Side-chain choices in a minibinder against an actinomycete antitoxin

A lone phenylalanine stands among the leucines of the binding site on our target, an antitoxin from Actinomycetes. Around it lie helices that mix oily and charged side chains, followed by a tail in loop conformation.

The target sequence: MTAITATEARKNLFGLVSQVNKDHTIVEIVSKNGNAVLLSKDDYDSIMETAYLLSSPANARRLFRSLEATRRGEYTERELIE

The starting binder, 63 residues with three helices: SKHPPLSKAQEKNFYRGIIDASAKFAGRPSRAFLRDYRAFERTGKPGPAFKQLLSVMYAIEDQ

Computed backbone of the complex, before any changes:
């Protein structure tokens, strides 16, 4: 992850916003008042949805069972009918 | 590591598993994964939400 100062981020803000949306990169912005990150809205939403789906042990277990079934070539009858 | 790439059929099956799981806990499918799935059907390539979830799940398995 690239780190830049808040002064450098201010000078290049438009270009940084374009870059993180195009390349799906994350930029750290360092300052004496604290550090921040710049990332695309789509990448932020993806991270938050992942955290949501894995936040419950019951839902996480269901997802891991689904992944294991997928590896063995198993799938639901509904998917075949659709 | 131990994580060979999923085939396209496996990716499609796992997308459905994610959507079904999220419906149980949120009362509706995840919007991020529905968007990814529609794009996957069009392009054959998994989207960012799918990749993010799978990456985290693999990291948990590898612990």
């Amino acid at each position: 992850m690239t780190a830049i100062t808040a002064t450098e981020a201010r000078k290049n803000l438009f270009g940084l916003v374009s870059q993180v949306n195009k390349d799906h990169t994350i930029v750290e912005i360092v300052s004496k008042n604290g550090n921040a990150v710049l990332l695309s809205k789509d990448d932020y939403d993806s991270i938050m949805e992942t955290a949501y789906l894995l936040s419950s042990p019951a839902n996480a277990r269901r997802l891991f069972r689904s992944l294991e079934a997928t590896r063995r070539g198993e799938y639901t009858e509904r998917e075949l009918i659709e | 590591s131990k994580h060979p790439p999923l085939s396209k059929a496996q990716e499609k099956n796992f997308y459905r598993g994610i959507i079904d799981a999220s419906a149980k806990f949120a009362g509706r499918p995840s919007r991020a994964f529905l968007r990814d799935y529609r794009a996957f059907e069009r392009t054959g390539k998994p989207g960012p939400a799918f990749k993010q979830l799978l990456s985290v799940m693999y990291a948990i398995e590898d612990q």

Nothing here rests on experiment: structures and binding outcomes alike are computed predictions. Each variant mutates the best binder so far, the incumbent, and is judged against it.

Problem. Glu61, in the binder's third helix, lies against target Phe64 and forms a salt bridge with target Arg71. True or false: relative to the starting design, Glu61 to Tyr would favor predicted binding.

Solution. True, and this variant becomes the incumbent. Tyrosine keeps the Phe64 contact and trades the salt bridge for packing and a hydrogen bond with target Glu68, which may explain the gain.

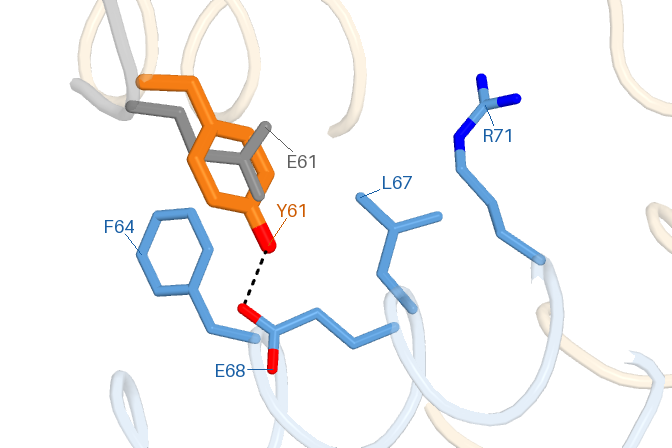
Glu61 to Tyr near target Phe64, Glu68 and Arg71, with the old side chain gray, the new one orange and target residues blue. Throughout, dashed lines are the polar contacts of just the one model drawn; the description keeps to bonds found in a majority of the models.

Problem. Binder Glu41, in the second helix, has no steady target contact, while Met57, in the third, nestles against target Leu63, Phe64 and Leu67. Briefly: Glu41 to Ser with Met57 to Leu, and binding?

Solution. The pair greatly impairs predicted binding. No reliable placement of the binder emerges, so there are no contacts to interpret. Branched leucine may fit poorly where flexible methionine sits, but neither mutation is tested alone.

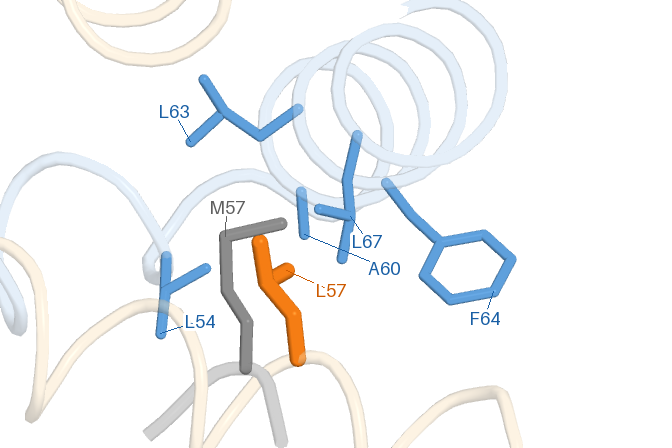
Met57 to Leu among target Leu54, Leu63, Phe64 and Leu67.

Problem. Binder Arg16, in the first helix, touches target Glu79, and binder Tyr61 meets target Phe64 and Glu68. Tighter or looser binding after Arg16 to Leu with Tyr61 to Glu?

Solution. Tighter, by prediction, and both are carried forward. Leu16 rests on target Leu80, and Glu61 regains its salt bridge. The new incumbent differs from the start only by Leu16, so that residue earns the credit, probably through hydrophobic contact with the tail.

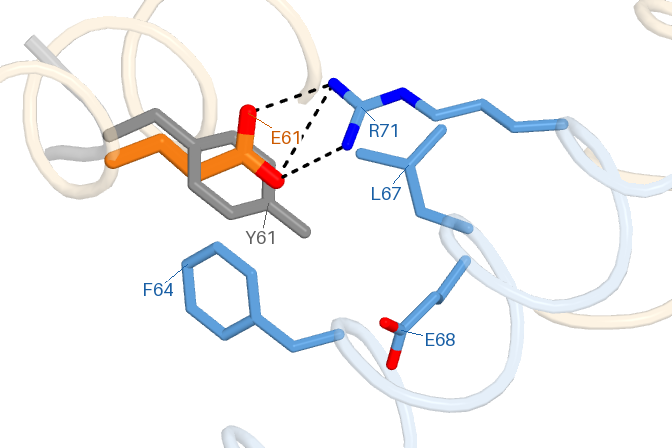
Tyr61 to Glu beside target Phe64, Glu68 and Arg71.

Problem. Binder Gln10, in the first helix, hydrogen-bonds to the backbone of target Thr70. Binder Gln52, in the third, lies along target Ser46, Ile47 and Thr50. Verdict on Gln10 to Tyr with Gln52 to Ala?

Solution. Strongly detrimental in the model. The binder shifts, Tyr10 reaches target Gly73 and Tyr75, and Ala52 holds no steady contact. Binder Asn13 also loses its hydrogen bond to Thr70. Disturbing two distant parts of the interface together may be what unsettles it.

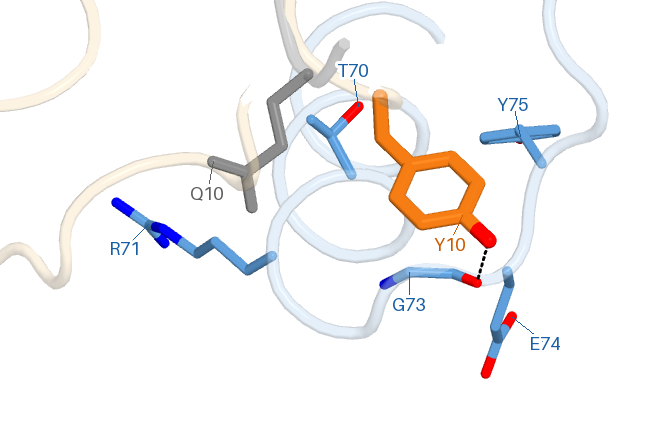
Gln10 to Tyr near target Thr70, Gly73 and Tyr75.

Problem. Binder Phe25, in the first helix, contacts target Tyr52, Leu53, Ser56 and Asn59. True or false: relative to the incumbent, Phe25 to Ala would favor binding.

Solution. False; it is predicted to disfavor binding. Alanine keeps only Tyr52, with packing and a backbone hydrogen bond. A methyl group apparently cannot cover the surface that the ring does.

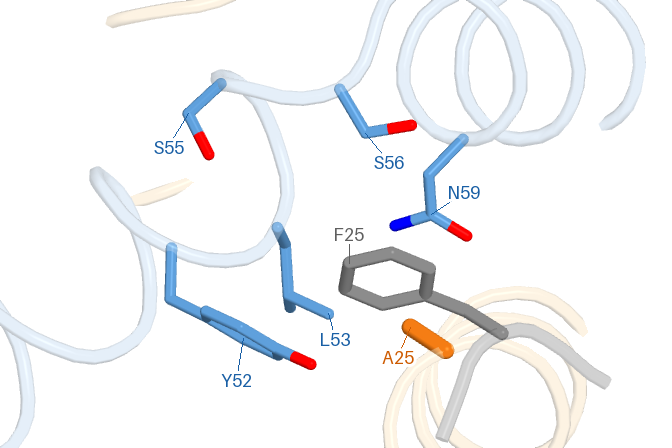
Phe25 to Ala beside target Tyr52, Leu53, Ser56 and Asn59.

Problem. In the binder's first helix, Phe14 spans target Ser66, Leu67 and Thr70, while Ser22 grazes target Leu53. Briefly: what do Phe14 to Leu and Ser22 to Ile do to binding?

Solution. They impair it, as computed. Ile22 now packs against Leu53, but Leu14 falls short of Thr70. The added contact may not repay the lost ring, though the two effects are not separated.

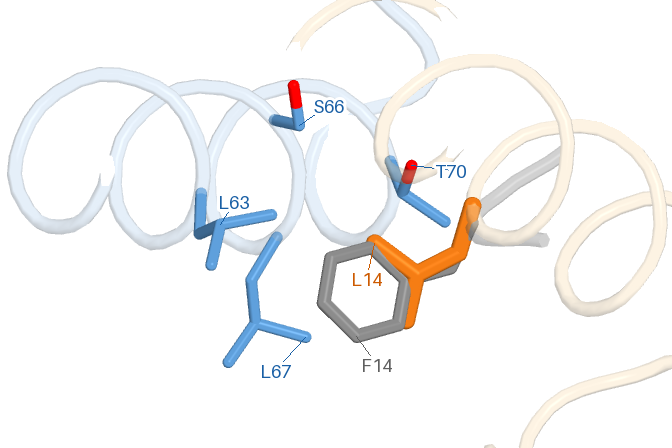
Phe14 to Leu facing target Ser66, Leu67 and Thr70.

Problem. Binder Phe14 lies by target Leu67 and Thr70, and binder Phe25 by target Tyr52 and Leu53. Tighter or looser after Phe14 to Met with Phe25 to Arg?

Solution. Looser, the prediction says. Met14 misses Thr70, while Arg25 gives up Leu53 and hydrogen-bonds to target Ser55. Flexible chains seem poor substitutes for flat rings, although either mutation could be responsible.

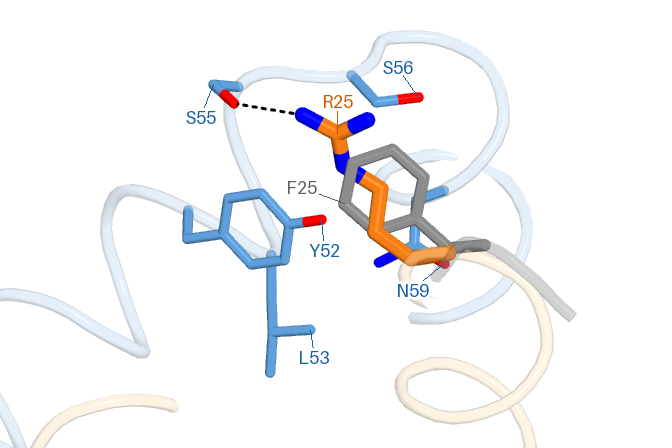
Phe25 to Arg near target Tyr52, Leu53 and Ser55.

Problem. Binder Gln10 bonds to the backbone of target Thr70, whereas Arg35, in the binder's second helix, has no lasting target partner. Verdict on Gln10 to Leu with Arg35 to Tyr?

Solution. Neutral for predicted binding, so the incumbent stays. Leu10 loses the hydrogen bond but leans on target Thr70 and Tyr75, and binder Asn13 gains a bond to the backbone of target Glu74, plausibly an even exchange. Tyr35 remains unengaged.

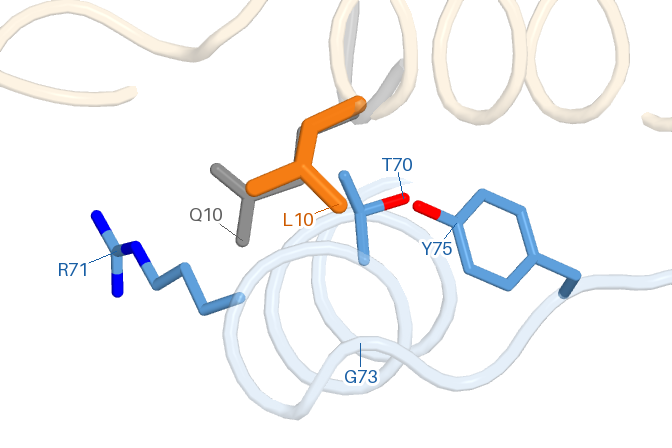
Gln10 to Leu beside target Thr70 and Tyr75.

Problem. Binder Phe25 covers the patch around target Tyr52, and binder Arg35 makes no steady contact. True or false: Phe25 to Tyr with Arg35 to Met would favor binding.

Solution. False; predicted binding is essentially unaffected, and neither is kept. Tyr25 preserves the ring's contacts and adds a hydrogen bond to target Ser55, while Met35 finds no partner. Taken with alanine and arginine, this suggests that the ring matters more than the extra bond.

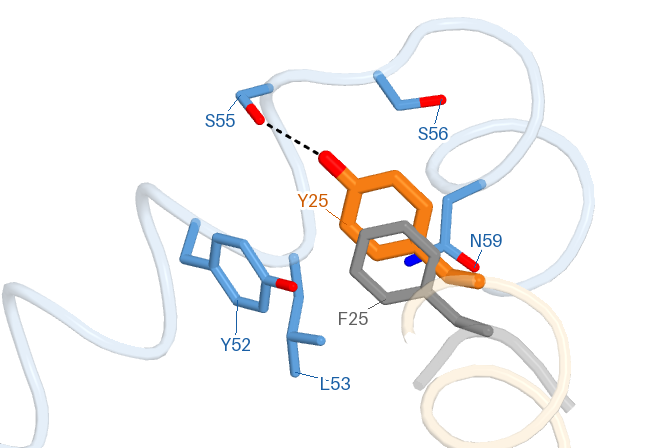
Phe25 to Tyr among target Tyr52, Leu53, Ser55 and Asn59.

Problem. The binder's Leu54, in the third helix, touches target Leu67. Briefly: Leu54 to Tyr and binding?

Solution. It severely impairs modelled binding. Tyr54 still touches Leu67, and the contacts do not explain so large a loss. Changes far away, including a new contact between binder Pro48 and target His24, hint that the bulkier side chain disturbs the overall fit.

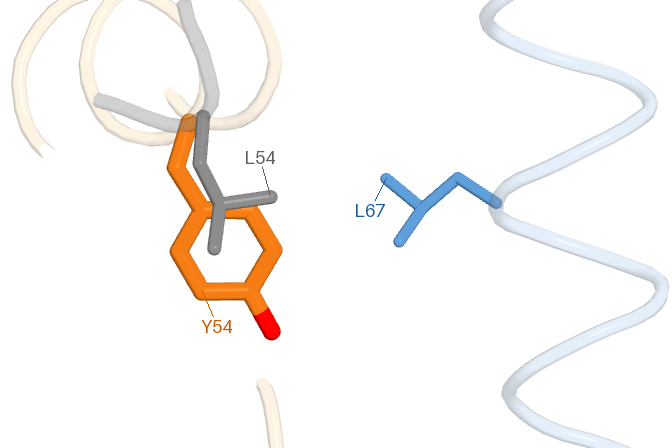
Binder Leu54 to Tyr next to target Leu67.

Problem. Binder Phe14 reaches target Ser66, Leu67 and Thr70, and binder Leu16 rests on target Leu80. Tighter or looser after Phe14 to Leu with Leu16 to Asp?

Solution. Looser in the calculation. Leu14 again misses Thr70, and Asp16 has no steady hold on the tail. An acid seems ill suited beside the target's oily Leu80 and acidic Glu79, but both mutations may contribute.

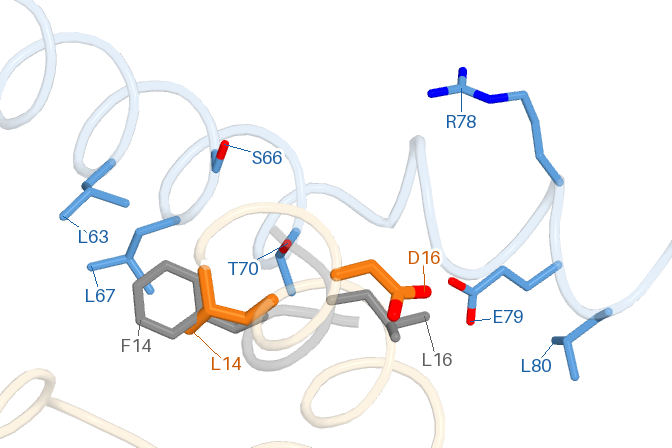
Phe14 to Leu and Leu16 to Asp with target Leu67, Thr70, Glu79 and Leu80.

Problem. Binder Arg31, in the second helix, lacks a regular target contact, while binder Gln52 meets target Ser46, Ile47 and Thr50. Verdict on Arg31 to Glu with Gln52 to His?

Solution. Neutral, as predicted binding goes, and the incumbent stands. His52 retains Ser46 and Ile47, perhaps enough to stand in for glutamine. Glu31 likewise makes no steady contact, which may be why the charge reversal is tolerated.

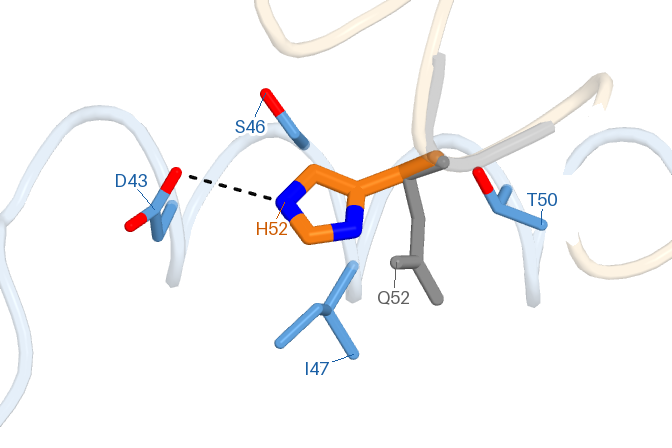
Gln52 to His along target Ser46, Ile47 and Thr50.

Problem. Gly17, in the binder's first helix, just brushes target Ser66, one turn from where binder Phe14 covers target Ser66, Leu67 and Thr70. True or false: Phe14 to Gln with Gly17 to His would favor binding.

Solution. False; the pair strongly disfavors predicted binding. Gln14 hydrogen-bonds to Ser66, Thr70 and the backbone of Leu67, and His17 presses against Ser66. Such bonds must repay the cost of shedding water and may not replace aromatic packing. Histidine may also crowd a close approach.

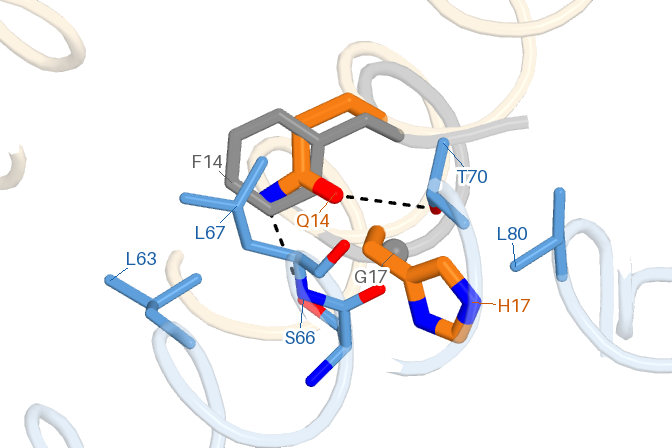
Phe14 to Gln and Gly17 to His opposite target Ser66, Leu67 and Thr70.

Problem. Ser30, in a binder loop, hydrogen-bonds to target Glu49, and binder Phe14 sits over target Ser66, Leu67 and Thr70. Briefly: Phe14 to Gln with Ser30 to Asn, and binding?

Solution. The pair is expected to impair it. Asn30 keeps the Glu49 bond, but Gln14 touches only Leu67, and the first helix loses contacts with target Arg62 and Leu63. The missing ring is the likelier cause, though it is not isolated.

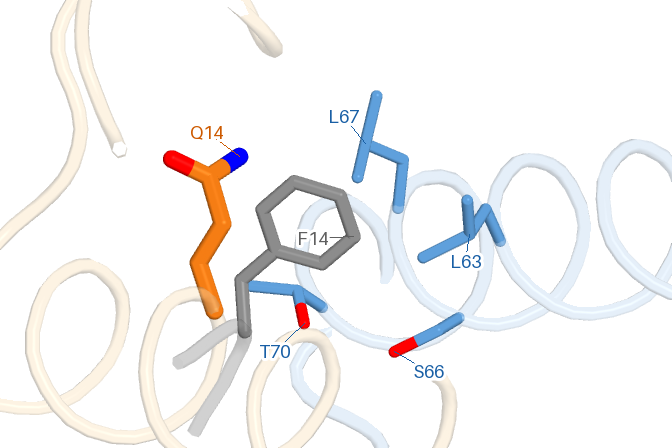
Phe14 to Gln near target Leu63, Ser66, Leu67 and Thr70.

Problem. Binder Gln10 bonds to the backbone of target Thr70, and binder Glu61 engages target Phe64 and Arg71. Tighter or looser after Gln10 to Phe with Glu61 to Tyr?

Solution. Far looser, by prediction, with no trustworthy arrangement of the complex. Tyr61 helps in the starting design, and the variant carrying Tyr10 also fares badly, so suspicion falls on a ring at binder position 10. That remains an inference.

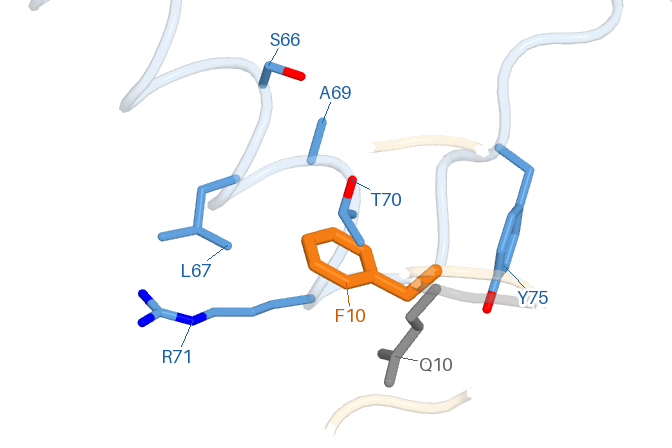
Gln10 to Phe, laid onto the incumbent's pose, near target Thr70, Arg71 and Tyr75.

Problem. Binder Ala23, in the first helix, has no consistent target contact, while binder Glu61 touches target Phe64 and pairs with target Arg71. Verdict on Ala23 to Arg with Glu61 to Gln?

Solution. Beneficial for predicted binding, and both join Leu16 in the new incumbent. Arg23 hydrogen-bonds to the backbone of target Ile81, and Gln61 keeps Phe64 without the salt bridge. Binder Lys12 also gains a bond to the backbone of target Arg78 and a salt bridge with target Glu79. A better hold on the tail is a plausible reason, but the credit cannot be divided.

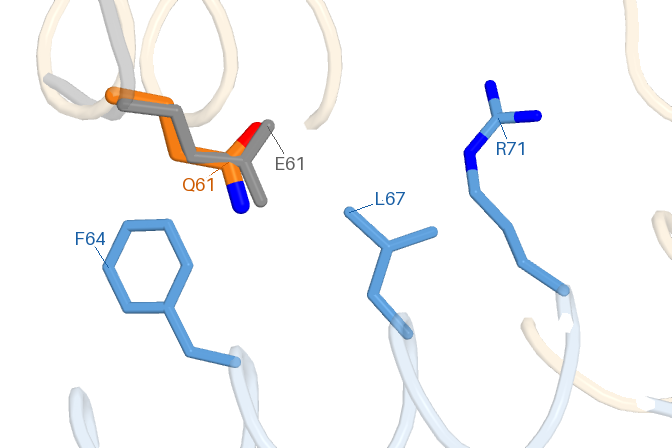
Glu61 to Gln beside target Phe64, Leu67 and Arg71.

Problem. Binder Gly17 skims target Ser66 and Arg78, and binder Gln61 rests on target Phe64. True or false: relative to the incumbent, Gly17 to Ala with Gln61 to Glu would favor binding.

Solution. False; computed binding suffers greatly. Glu61 recovers the bridge to target Arg71 and Ala17 makes only glancing contacts, but binder Lys12 loses its bonds to the tail and binder Phe14 leaves target Thr70. Since earlier incumbents tolerate Glu61, the added methyl may be acting as a wedge, though it is never tested alone.

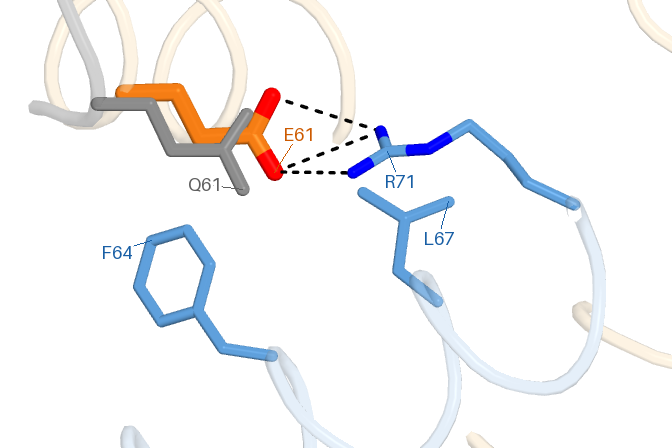
Gln61 to Glu beside target Phe64, Leu67 and Arg71.

Problem. Binder Arg38, in the second helix, forms a salt bridge with target Glu82. Briefly: Arg38 to Trp and binding?

Solution. It impairs predicted binding. Trp38 finds no steady partner, and binder Lys12 loses its bonds to target Arg78 and Glu79. Positive charge here probably helps hold the acidic tail in place.

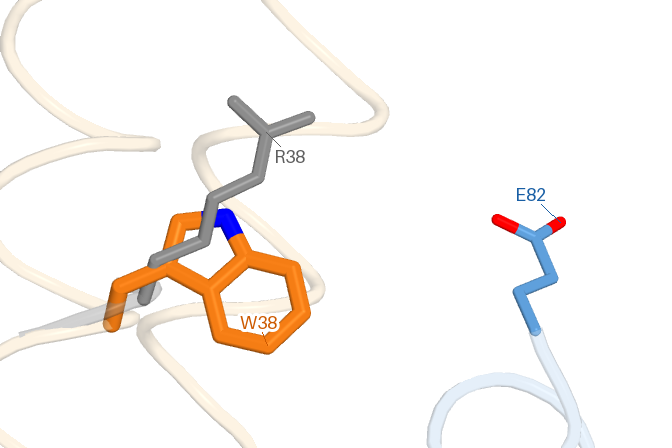
Arg38 to Trp near target Glu82.

The best design overall carries Arg16 to Leu, Ala23 to Arg and Glu61 to Gln. It ranks far above the start in predicted binding, and its interface is modelled with confidence.

Its sequence: SKHPPLSKAQEKNFYLGIIDASRKFAGRPSRAFLRDYRAFERTGKPGPAFKQLLSVMYAIQDQ

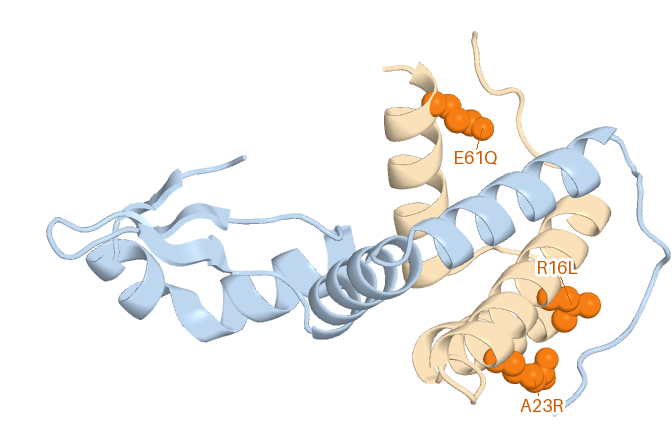
The whole final complex, target pale blue and binder pale orange, with side chains that differ from the start as orange spheres.

What, then, does this target want? Along its helices, the predictions favor broad hydrophobic cover: binder Phe14 over target Leu67 and Thr70, phenylalanine or tyrosine at binder position 25 against target Tyr52 and Leu53, and binder Leu54 and Met57 around target Leu67. Binder position 52 accepts glutamine or histidine. Position 61 touches target Phe64 as glutamate, tyrosine or glutamine, and its salt bridge appears dispensable.

Along the tail, the predictions favor binder Leu16 against target Leu80, with long basic side chains nearby: the binder's Lys12, Arg23 and Arg38 meet the target's Glu79, Ile81 backbone and Glu82, respectively.

In the binder, they argue against alanine at 25, tyrosine at 54 and tryptophan at 38. With less certainty, because the mutations come in pairs, they also discourage replacing Phe14 or Met57, enlarging Gly17, or placing a ring at 10, an acid at 16 or alanine at 52. In these models, added hydrogen bonds do not rescue a variant that gives up the ring at 14 or 25.